A nanobody against a Bacillaceae SCP2 domain-containing protein

The nanobody covered a surface of the Bacillaceae SCP2 domain-containing protein where helices meet the edge of a sheet. The helices offered largely hydrophobic side chains, while the strands offered charged ones and exposed backbone.

Target sequence: MAINFVDQSIDEIWEQITRMMNKHPDPHQDSECVYQFDLSGEINGTYQLILNKGRVSVEKGAPYNSECRIAMDFNEFKQLLFGCLNSTKAYMMGKIKVDGSLGLALKLEMLMKKYKDNYC

Starting nanobody: QVQLVETGGGLVQPGGSLRLSCAASGFTFKDHIMGWARQVPGKGLEWVSYIFSPEYIQYQDSVKGRFTISRDNAKSTVYLQMNSLKPEDTAVYYCATLYPYSFSSPPKISWGQGTQVTVSS

Computed backbone of the complex, before any changes:
Amino acid sequence: MAINFVDQSIDEIWEQITRMMNKHPDPHQDSECVYQFDLSGEINGTYQLILNKGRVSVEKGAPYNSECRIAMDFNEFKQLLFGCLNSTKAYMMGKIKVDGSLGLALKLEMLMKKYKDNYC
Amino acid sequence: QVQLVETGGGLVQPGGSLRLSCAASGFTFKDHIMGWARQVPGKGLEWVSYIFSPEYIQYQDSVKGRFTISRDNAKSTVYLQMNSLKPEDTAVYYCATLYPYSFSSPPKISWGQGTQVTVSS
């Protein structure tokens, strides 16, 4: 994923990520779930990432029930989206909190790694 | 009453192989990340490998290509196949399970009793 992440706003990051994932749907073609992100730090807010069988969208707030809710700082969030986060290590270090399906959080980690460039 | 029972440790020559097994009970096995950690003499505890699914497996760099983690959800068992063993692999190996948790709980890990692996001539 060839994305310039330096000093981008949350909206710019989400737009770039969703555009790339919709352009290249094969890695999430069979996925149907809602992820919720409760962000803190430089950005405070709630967002939902909706995967619907090869289509990806983002909603501000929490309009839908989610199967996996992740609380994380904006830095860990950027690492996740860039395919650079080790979710298991972050979880054990208390840097992220997960409610609902931990397996879905791990699947998201692997999905985002399929889009990464060599930024890590 | 989570139980994790390791078996398969022992004494082996350098270059040899061992297969560790960890039988688990007292939780919904398929929902947990299972892992192996080891206590090397003179060093602290270090993580060796984690598995959630065939698509989610992590290894410490020093064991990549030599060790293989696997799990059998029907038997609630996780395995560690250790090939090309070296003296520096000598350690007590512990099975671990990582719980899913809510926002109000810190991360939780349960540990087995450990099994000794000794690699020496």
């Amino acid at each position: 994923m060839a994305i310039n992440f330096v000093d981008q706003s949350i909206d710019e990051i989400w737009e770039q990520i969703t555009r790339m994932m919709n352009k290249h749907p094969d890695p999430h073609q069979d996925s149907e779930c809602v992820y919720q992100f409760d962000l803190s730090g430089e950005i405070n807010g709630t967002y939902q990432l909706i995967l619907n069988k090869g289509r990806v969208s983002v909603e501000k707030g929490a309009p839908y029930n989610s199967e996996c809710r992740i609380a994380m700082d904006f830095n860990e969030f950027k690492q996740l989206l860039f395919g650079c986060l080790n979710s298991t290590k972050a979880y054990m270090m208390g840097k992220i909190k997960v409610d609902g399906s931990l397996g879905l959080a791990l699947k998201l980690e692997m999905l985002m790694k399929k889009y990464k460039d060599n930024y890590c | 009453q989570v139980q994790l029972v390791e078996t398969g440790g022992g004494l082996v020559q350098p270059g040899g192989s061992l297969r560790l097994s960890c039988a688990a009970s007292g939780f919904t096995f398929k929902d947990h990340i299972m892992g192996w950690a080891r206590q090397v003499p003179g060093k602290g505890l270090e993580w060796v490998s984690y598995i959630f699914s065939p698509e989610y497996i992590q290894y410490q760099d020093s064991v990549k290509g030599r060790f293989t983690i696997s799990r059998d959800n029907a038997k609630s068992t996780v395995y560690l196949q250790m090939n090309s063993l070296k003296p520096e692999d000598t350690a007590v190996y512990y099975c671990a399970t990582l719980y899913p948790y809510s926002f109000s709980s810190p991360p939780k890990i349960s540990w087995g009793q450990g099994t000794q692996v000794t690699v020496s001539s």

All structures and binding outcomes here were computed, and only experiments could confirm them. Numbering is sequential along each chain, without an antibody scheme, and residues belong to the nanobody unless assigned to the target. Each variant was made from the best design so far, called the parent.

The first variant was F52Y+F103Y. In CDR2, F52 lay against target G103 and L106, while F103 in CDR3 covered target R69, A71, K97, V98 and D99. The pair scored below the starting design. Y52 kept the same partners, and Y103 hydrogen-bonded to target D38 but stopped packing against target K97 and V98. The new bond may not have repaid that loss, though the hydroxyl added at 52 could also have been responsible.

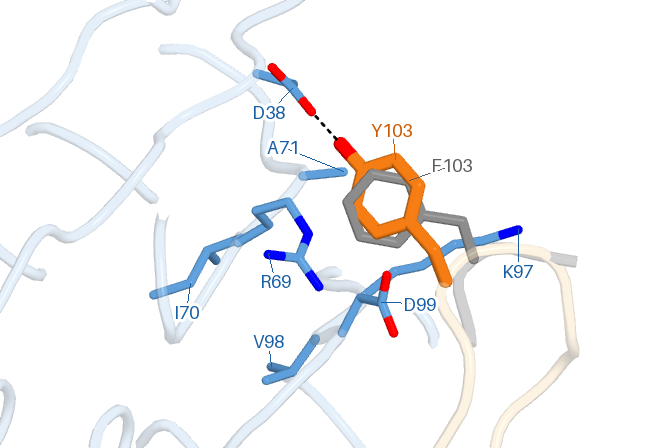
F103Y near target D38, R69, K97 and V98, with the old side chain gray, the new one orange and target residues blue. The close-ups each come from a single predicted structure, whose polar contacts are dashed; the discussion ignores those that don't recur across predictions.

Next came Y101W+S102D. Y101 touched target Y91 and K97 and hydrogen-bonded to the backbone of target residues 96 to 98, while S102 grazed target V98 and D99. This variant outperformed the start in silico and became the parent. W101 reached target S87, T88, Y91, I96, V98, L102 and L106, and both new residues made backbone hydrogen bonds with target V98. The larger ring probably filled hydrophobic space between helices and strand, although D102 may have contributed.

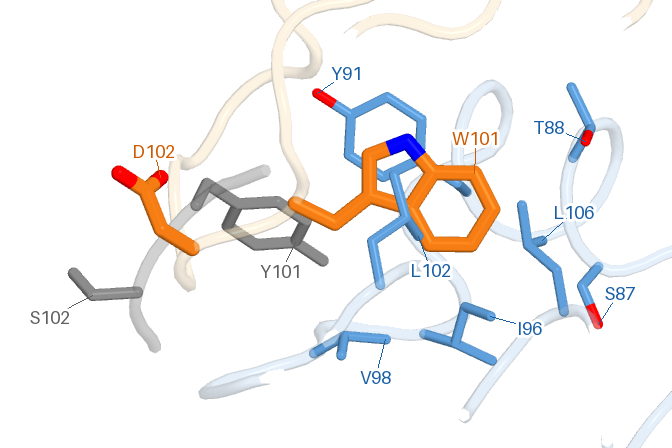
Y101W+S102D among target T88, Y91, V98, L102 and L106.

D102G+F103Y+K108E changed the residue paired with the backbone of target V98, the ring over the strands, and a lysine that brushed target Y91. It was predicted to bind worse than the parent. Y103 bonded to target D38 and K97, but G102 lost its backbone pairing and Q58 lost a hydrogen bond to target E109. Those losses may have outweighed the gains.

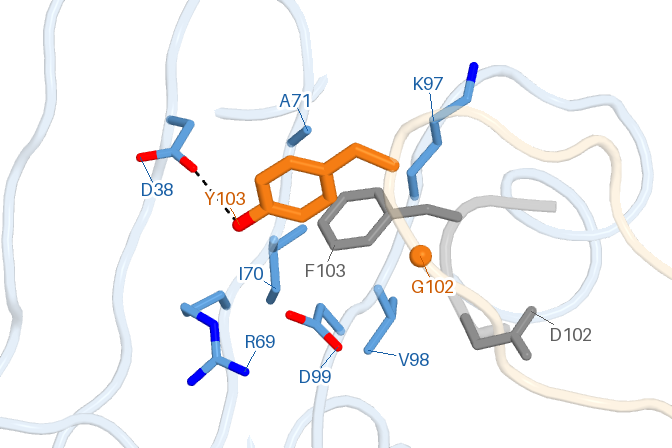
F103Y and D102G beside target D38, K97 and V98.

In Y56S+Q58L+D102W, the original Y56 and Q58 both hydrogen-bonded to target E109, and D102 paired with target V98. Y56 also bonded to target T88 and leaned on target L106 and M110. The variant scored far below the parent, with no reliable binding pose. Serine is much shorter than tyrosine and a leucine side chain cannot hydrogen-bond, so CDR2 plausibly lost its hold on the helices.

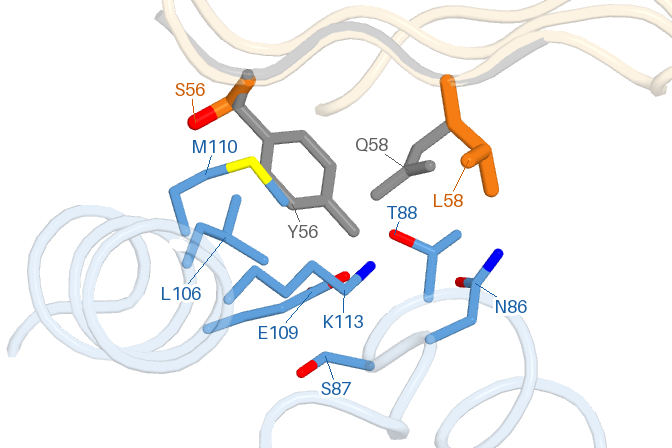
Y56S and Q58L, laid onto the parent's pose, near target T88, E109 and M110.

I33V+F52L+D102E shrank two residues that shared target L102 and L106, and lengthened the acid beside target V98. Predicted binding was much worse, and the complex could not be modelled with confidence. Even conservative substitutions can leave gaps, which may have happened over these leucines.

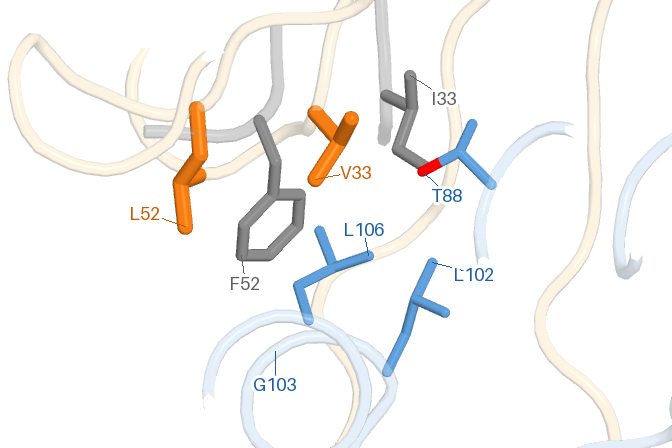
F52L and I33V facing target T88, L102, G103 and L106.

Y50F+D102R+P107M+K108N followed. Y50 hydrogen-bonded to target N86 and touched target T88 and M92, P107 rested on target Y91 and M92, and D102 and K108 sat as before. The combination underperformed badly in silico, leaving no dependable pose. Losing the hydroxyl or the proline's rigidity could have mattered, as could reversing the charge at 102.

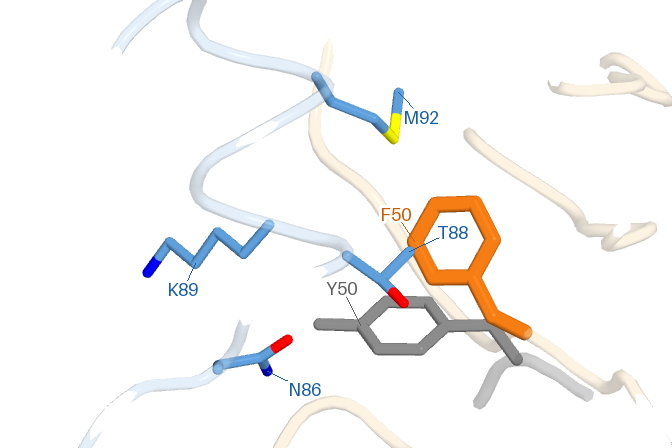
Y50F beside target N86, T88, K89 and M92.

I33A+S53N+F103G+K108G altered I33, which met target T88, L102 and L106, and F103 over the strands, along with two residues making little or no contact. It fell far below the parent in the predictions and could not be placed confidently. Removing packing from both helices and strands was the likely cause.

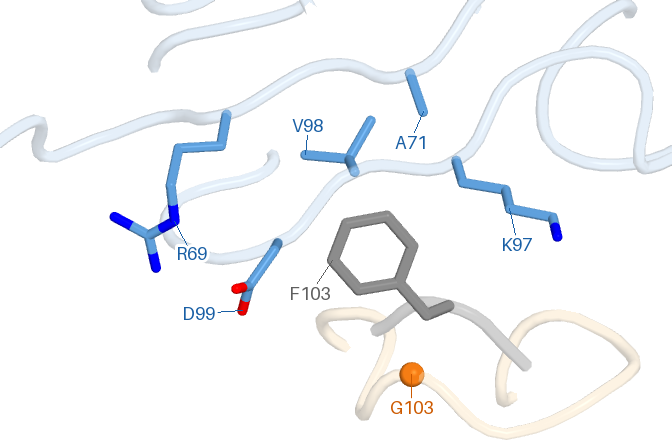
F103G over target R69, A71, K97, V98 and D99.

D31I+Y50L+W101Q+D102Y replaced D31, which skimmed target L102, and Y50 on target T88 and M92, together with W101 and D102 at the strand edge. This variant was predicted to bind much worse, and its pose was uncertain. Giving up two aromatic rings at once may have cost too much packing.

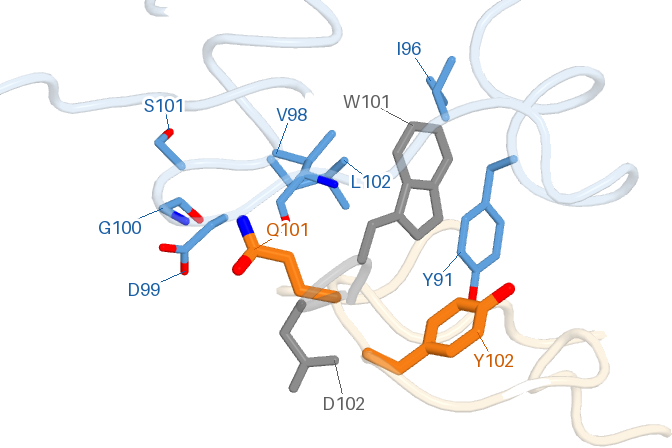
W101Q and D102Y, laid onto the parent's pose, near target Y91, V98 and L102.

D31I+Y50N+W101F revisited three of those positions, including the tryptophan spanning target Y91, V98 and L106. It scored below the parent. The nanobody shifted: F101 touched target G103, N50 kept only target T88, and framework L45 and W47 reached target M93. These contacts apparently did not compensate for packing lost by F52, F103 and the replaced rings.

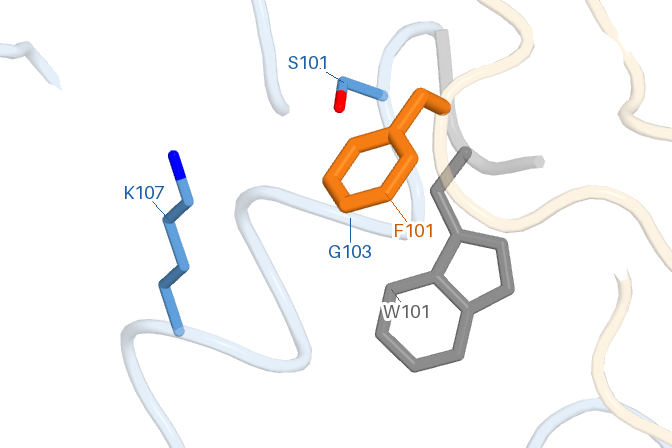
W101F near target S101, G103 and K107, with the parent laid onto the variant's pose.

In S53N+D102G+F103Y+S105G, neither serine had a steady target contact, while D102 and F103 lay along the strands. The variant scored above the parent and replaced it. G102 gave up its backbone pairing, Y103 bonded to target D38 and K97 while still covering target V98, and the G105 backbone bonded to target K97. D102G+F103Y had scored below the same parent when combined with K108E, so the accompanying substitutions made the difference. Glycine at 105 perhaps let the loop bend toward the strand.

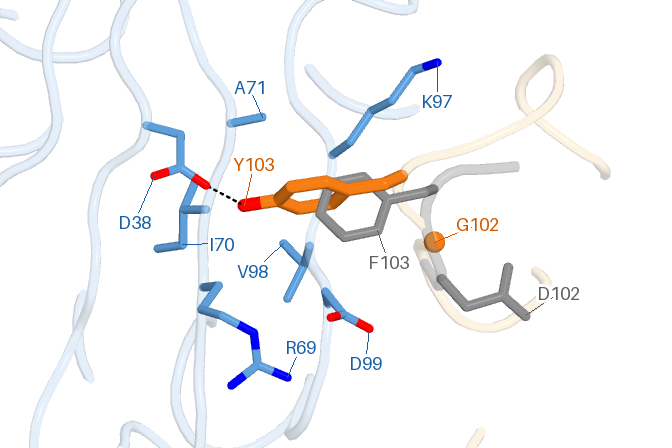
F103Y and D102G with target D38, R69, K97 and V98.

Y50H+G102S+P107T changed two residues that touched target M92, with P107 also against target Y91 and G94, plus a glycine that grazed the strand. It underperformed the new parent by a wide margin in silico and yielded no trustworthy pose. More polar side chains probably suited the methionine's surroundings poorly.

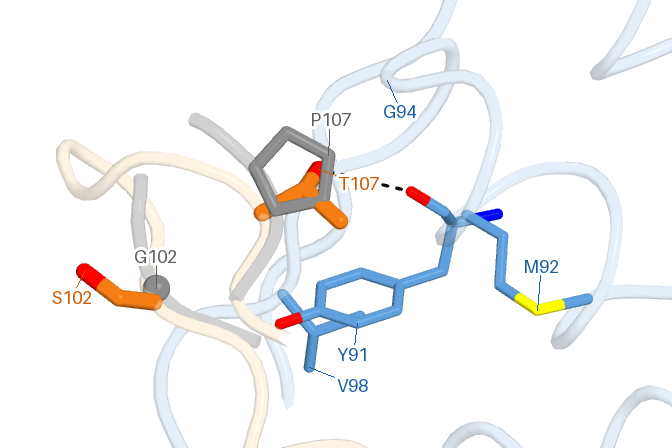
P107T and G102S near target Y91, M92, G94 and V98.

I33A+Y56L+L98I involved I33 on target L102 and L106, Y56 with its bonds to target T88 and E109, and L98 on target Y91 and M92. Modelled binding was far worse, with no convincing placement. All three substitutions faced the helices and could have disturbed packing or hydrogen bonding there.

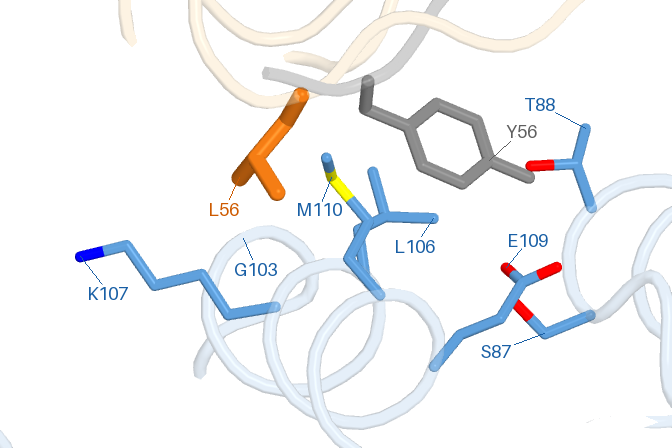
Y56L beside target T88, L106, E109 and M110.

D31N+W101G+G105L+K108E replaced the lightly engaged D31, the broadly packed W101, and G105 and K108, whose backbones bonded to target K97 and Y91 respectively. The result scored far below the parent. Both bonds disappeared, and G101 made only a backbone bond to target Y91. Removing bulk at 101 while adding it at 105 may have reshaped CDR3.

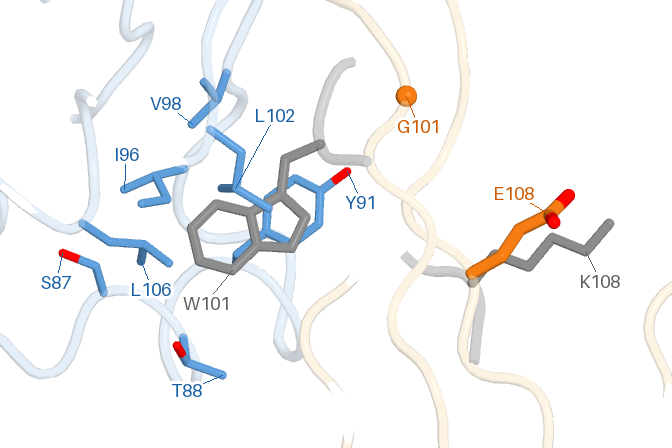
W101G and K108E with target T88, Y91, V98 and L106.

W101Y+K108G put the starting tyrosine back between helices and strand, and removed the side chain beside target Y91. It was predicted to bind much worse than the parent. G108 kept the backbone bond, but Y101 only brushed target Y91 and V98, and Q58 lost a bond to target N86. Tyrosine did not recover its original contacts, perhaps because the surrounding loop had changed.

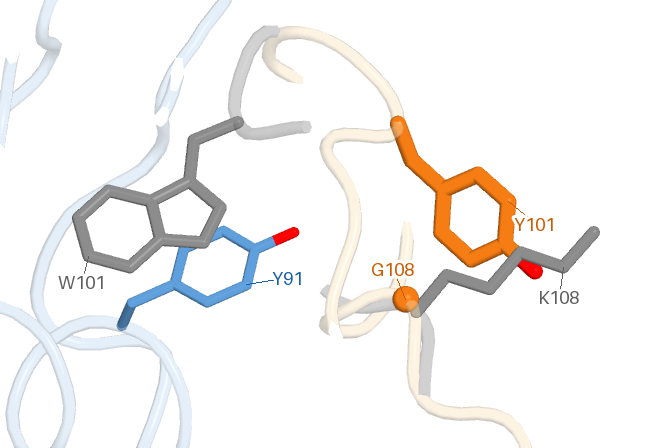
W101Y+K108G near target Y91, with the parent laid onto the variant's pose.

K30S+W101R+K108E changed K30, which had no steady contact, the same broadly packed tryptophan, and the lysine bonded through its backbone to target Y91. It outperformed the parent in silico and was carried forward. R101 merely grazed target D99, S30 stayed out of contact, and E108 retained the backbone bond. I33, F52 and L98 gained packing against target T88, K107 and L102 respectively, while Q58 lost its hydrogen bonds and I109 left target M92. These contacts do not clearly explain the improvement.

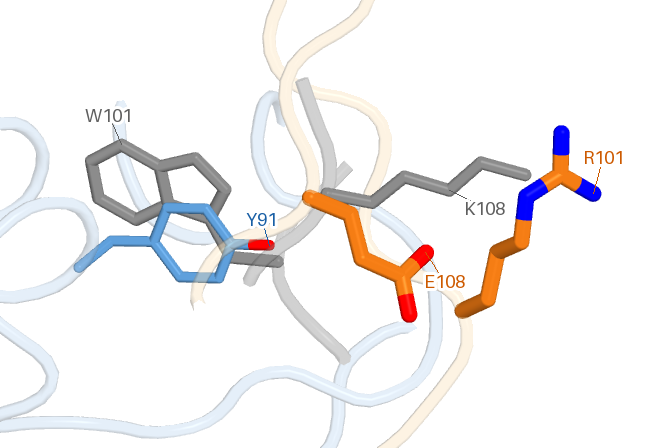
W101R and K108E near target Y91, with the parent laid onto the variant's pose.

That variant was the best overall and was predicted to bind far better than the start, from which it differed by K30S+S53N+Y101R+S102G+F103Y+S105G+K108E.

Final nanobody: QVQLVETGGGLVQPGGSLRLSCAASGFTFSDHIMGWARQVPGKGLEWVSYIFNPEYIQYQDSVKGRFTISRDNAKSTVYLQMNSLKPEDTAVYYCATLYPRGYSGPPEISWGQGTQVTVSS

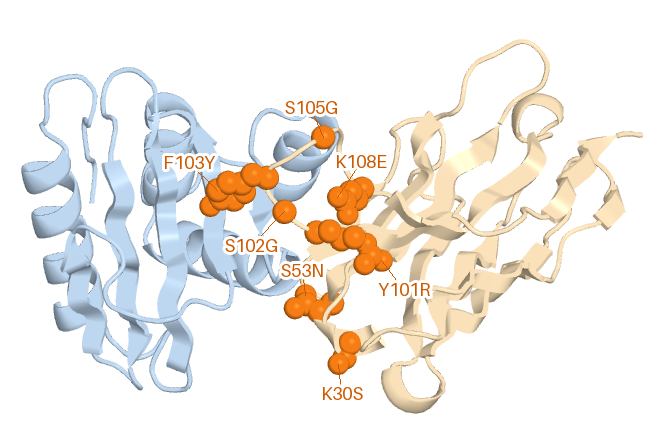
The final complex, with the target pale blue, the nanobody pale orange and side chains that differ from the start as orange spheres.

The predictions favored hydrophobic cover for the helices: I33 and F52 over target L106, and W47, L98, P100 and P107 around target Y91 and M92. They also favored tyrosines that both packed and hydrogen-bonded, with Y50 reaching target N86 and Y56 reaching target T88 and E109. Over the strands they favored an aromatic ring at 103, though tyrosine and its bond to target D38 came out ahead only alongside N53, G102 and G105. The contacts at 105 and 108 ran through the backbone.

Position 101 followed no simple packing rule, since both tryptophan and arginine appeared in improved variants, whereas variants replacing tryptophan with glutamine, phenylalanine, glycine or tyrosine scored lower. The clearest thing to avoid was shrinking or replacing the side chains at 33, 50, 56 and 107, or removing the rings at 52 and 103. Because every variant combined substitutions, these predicted preferences apply more firmly to the combinations than to any single residue.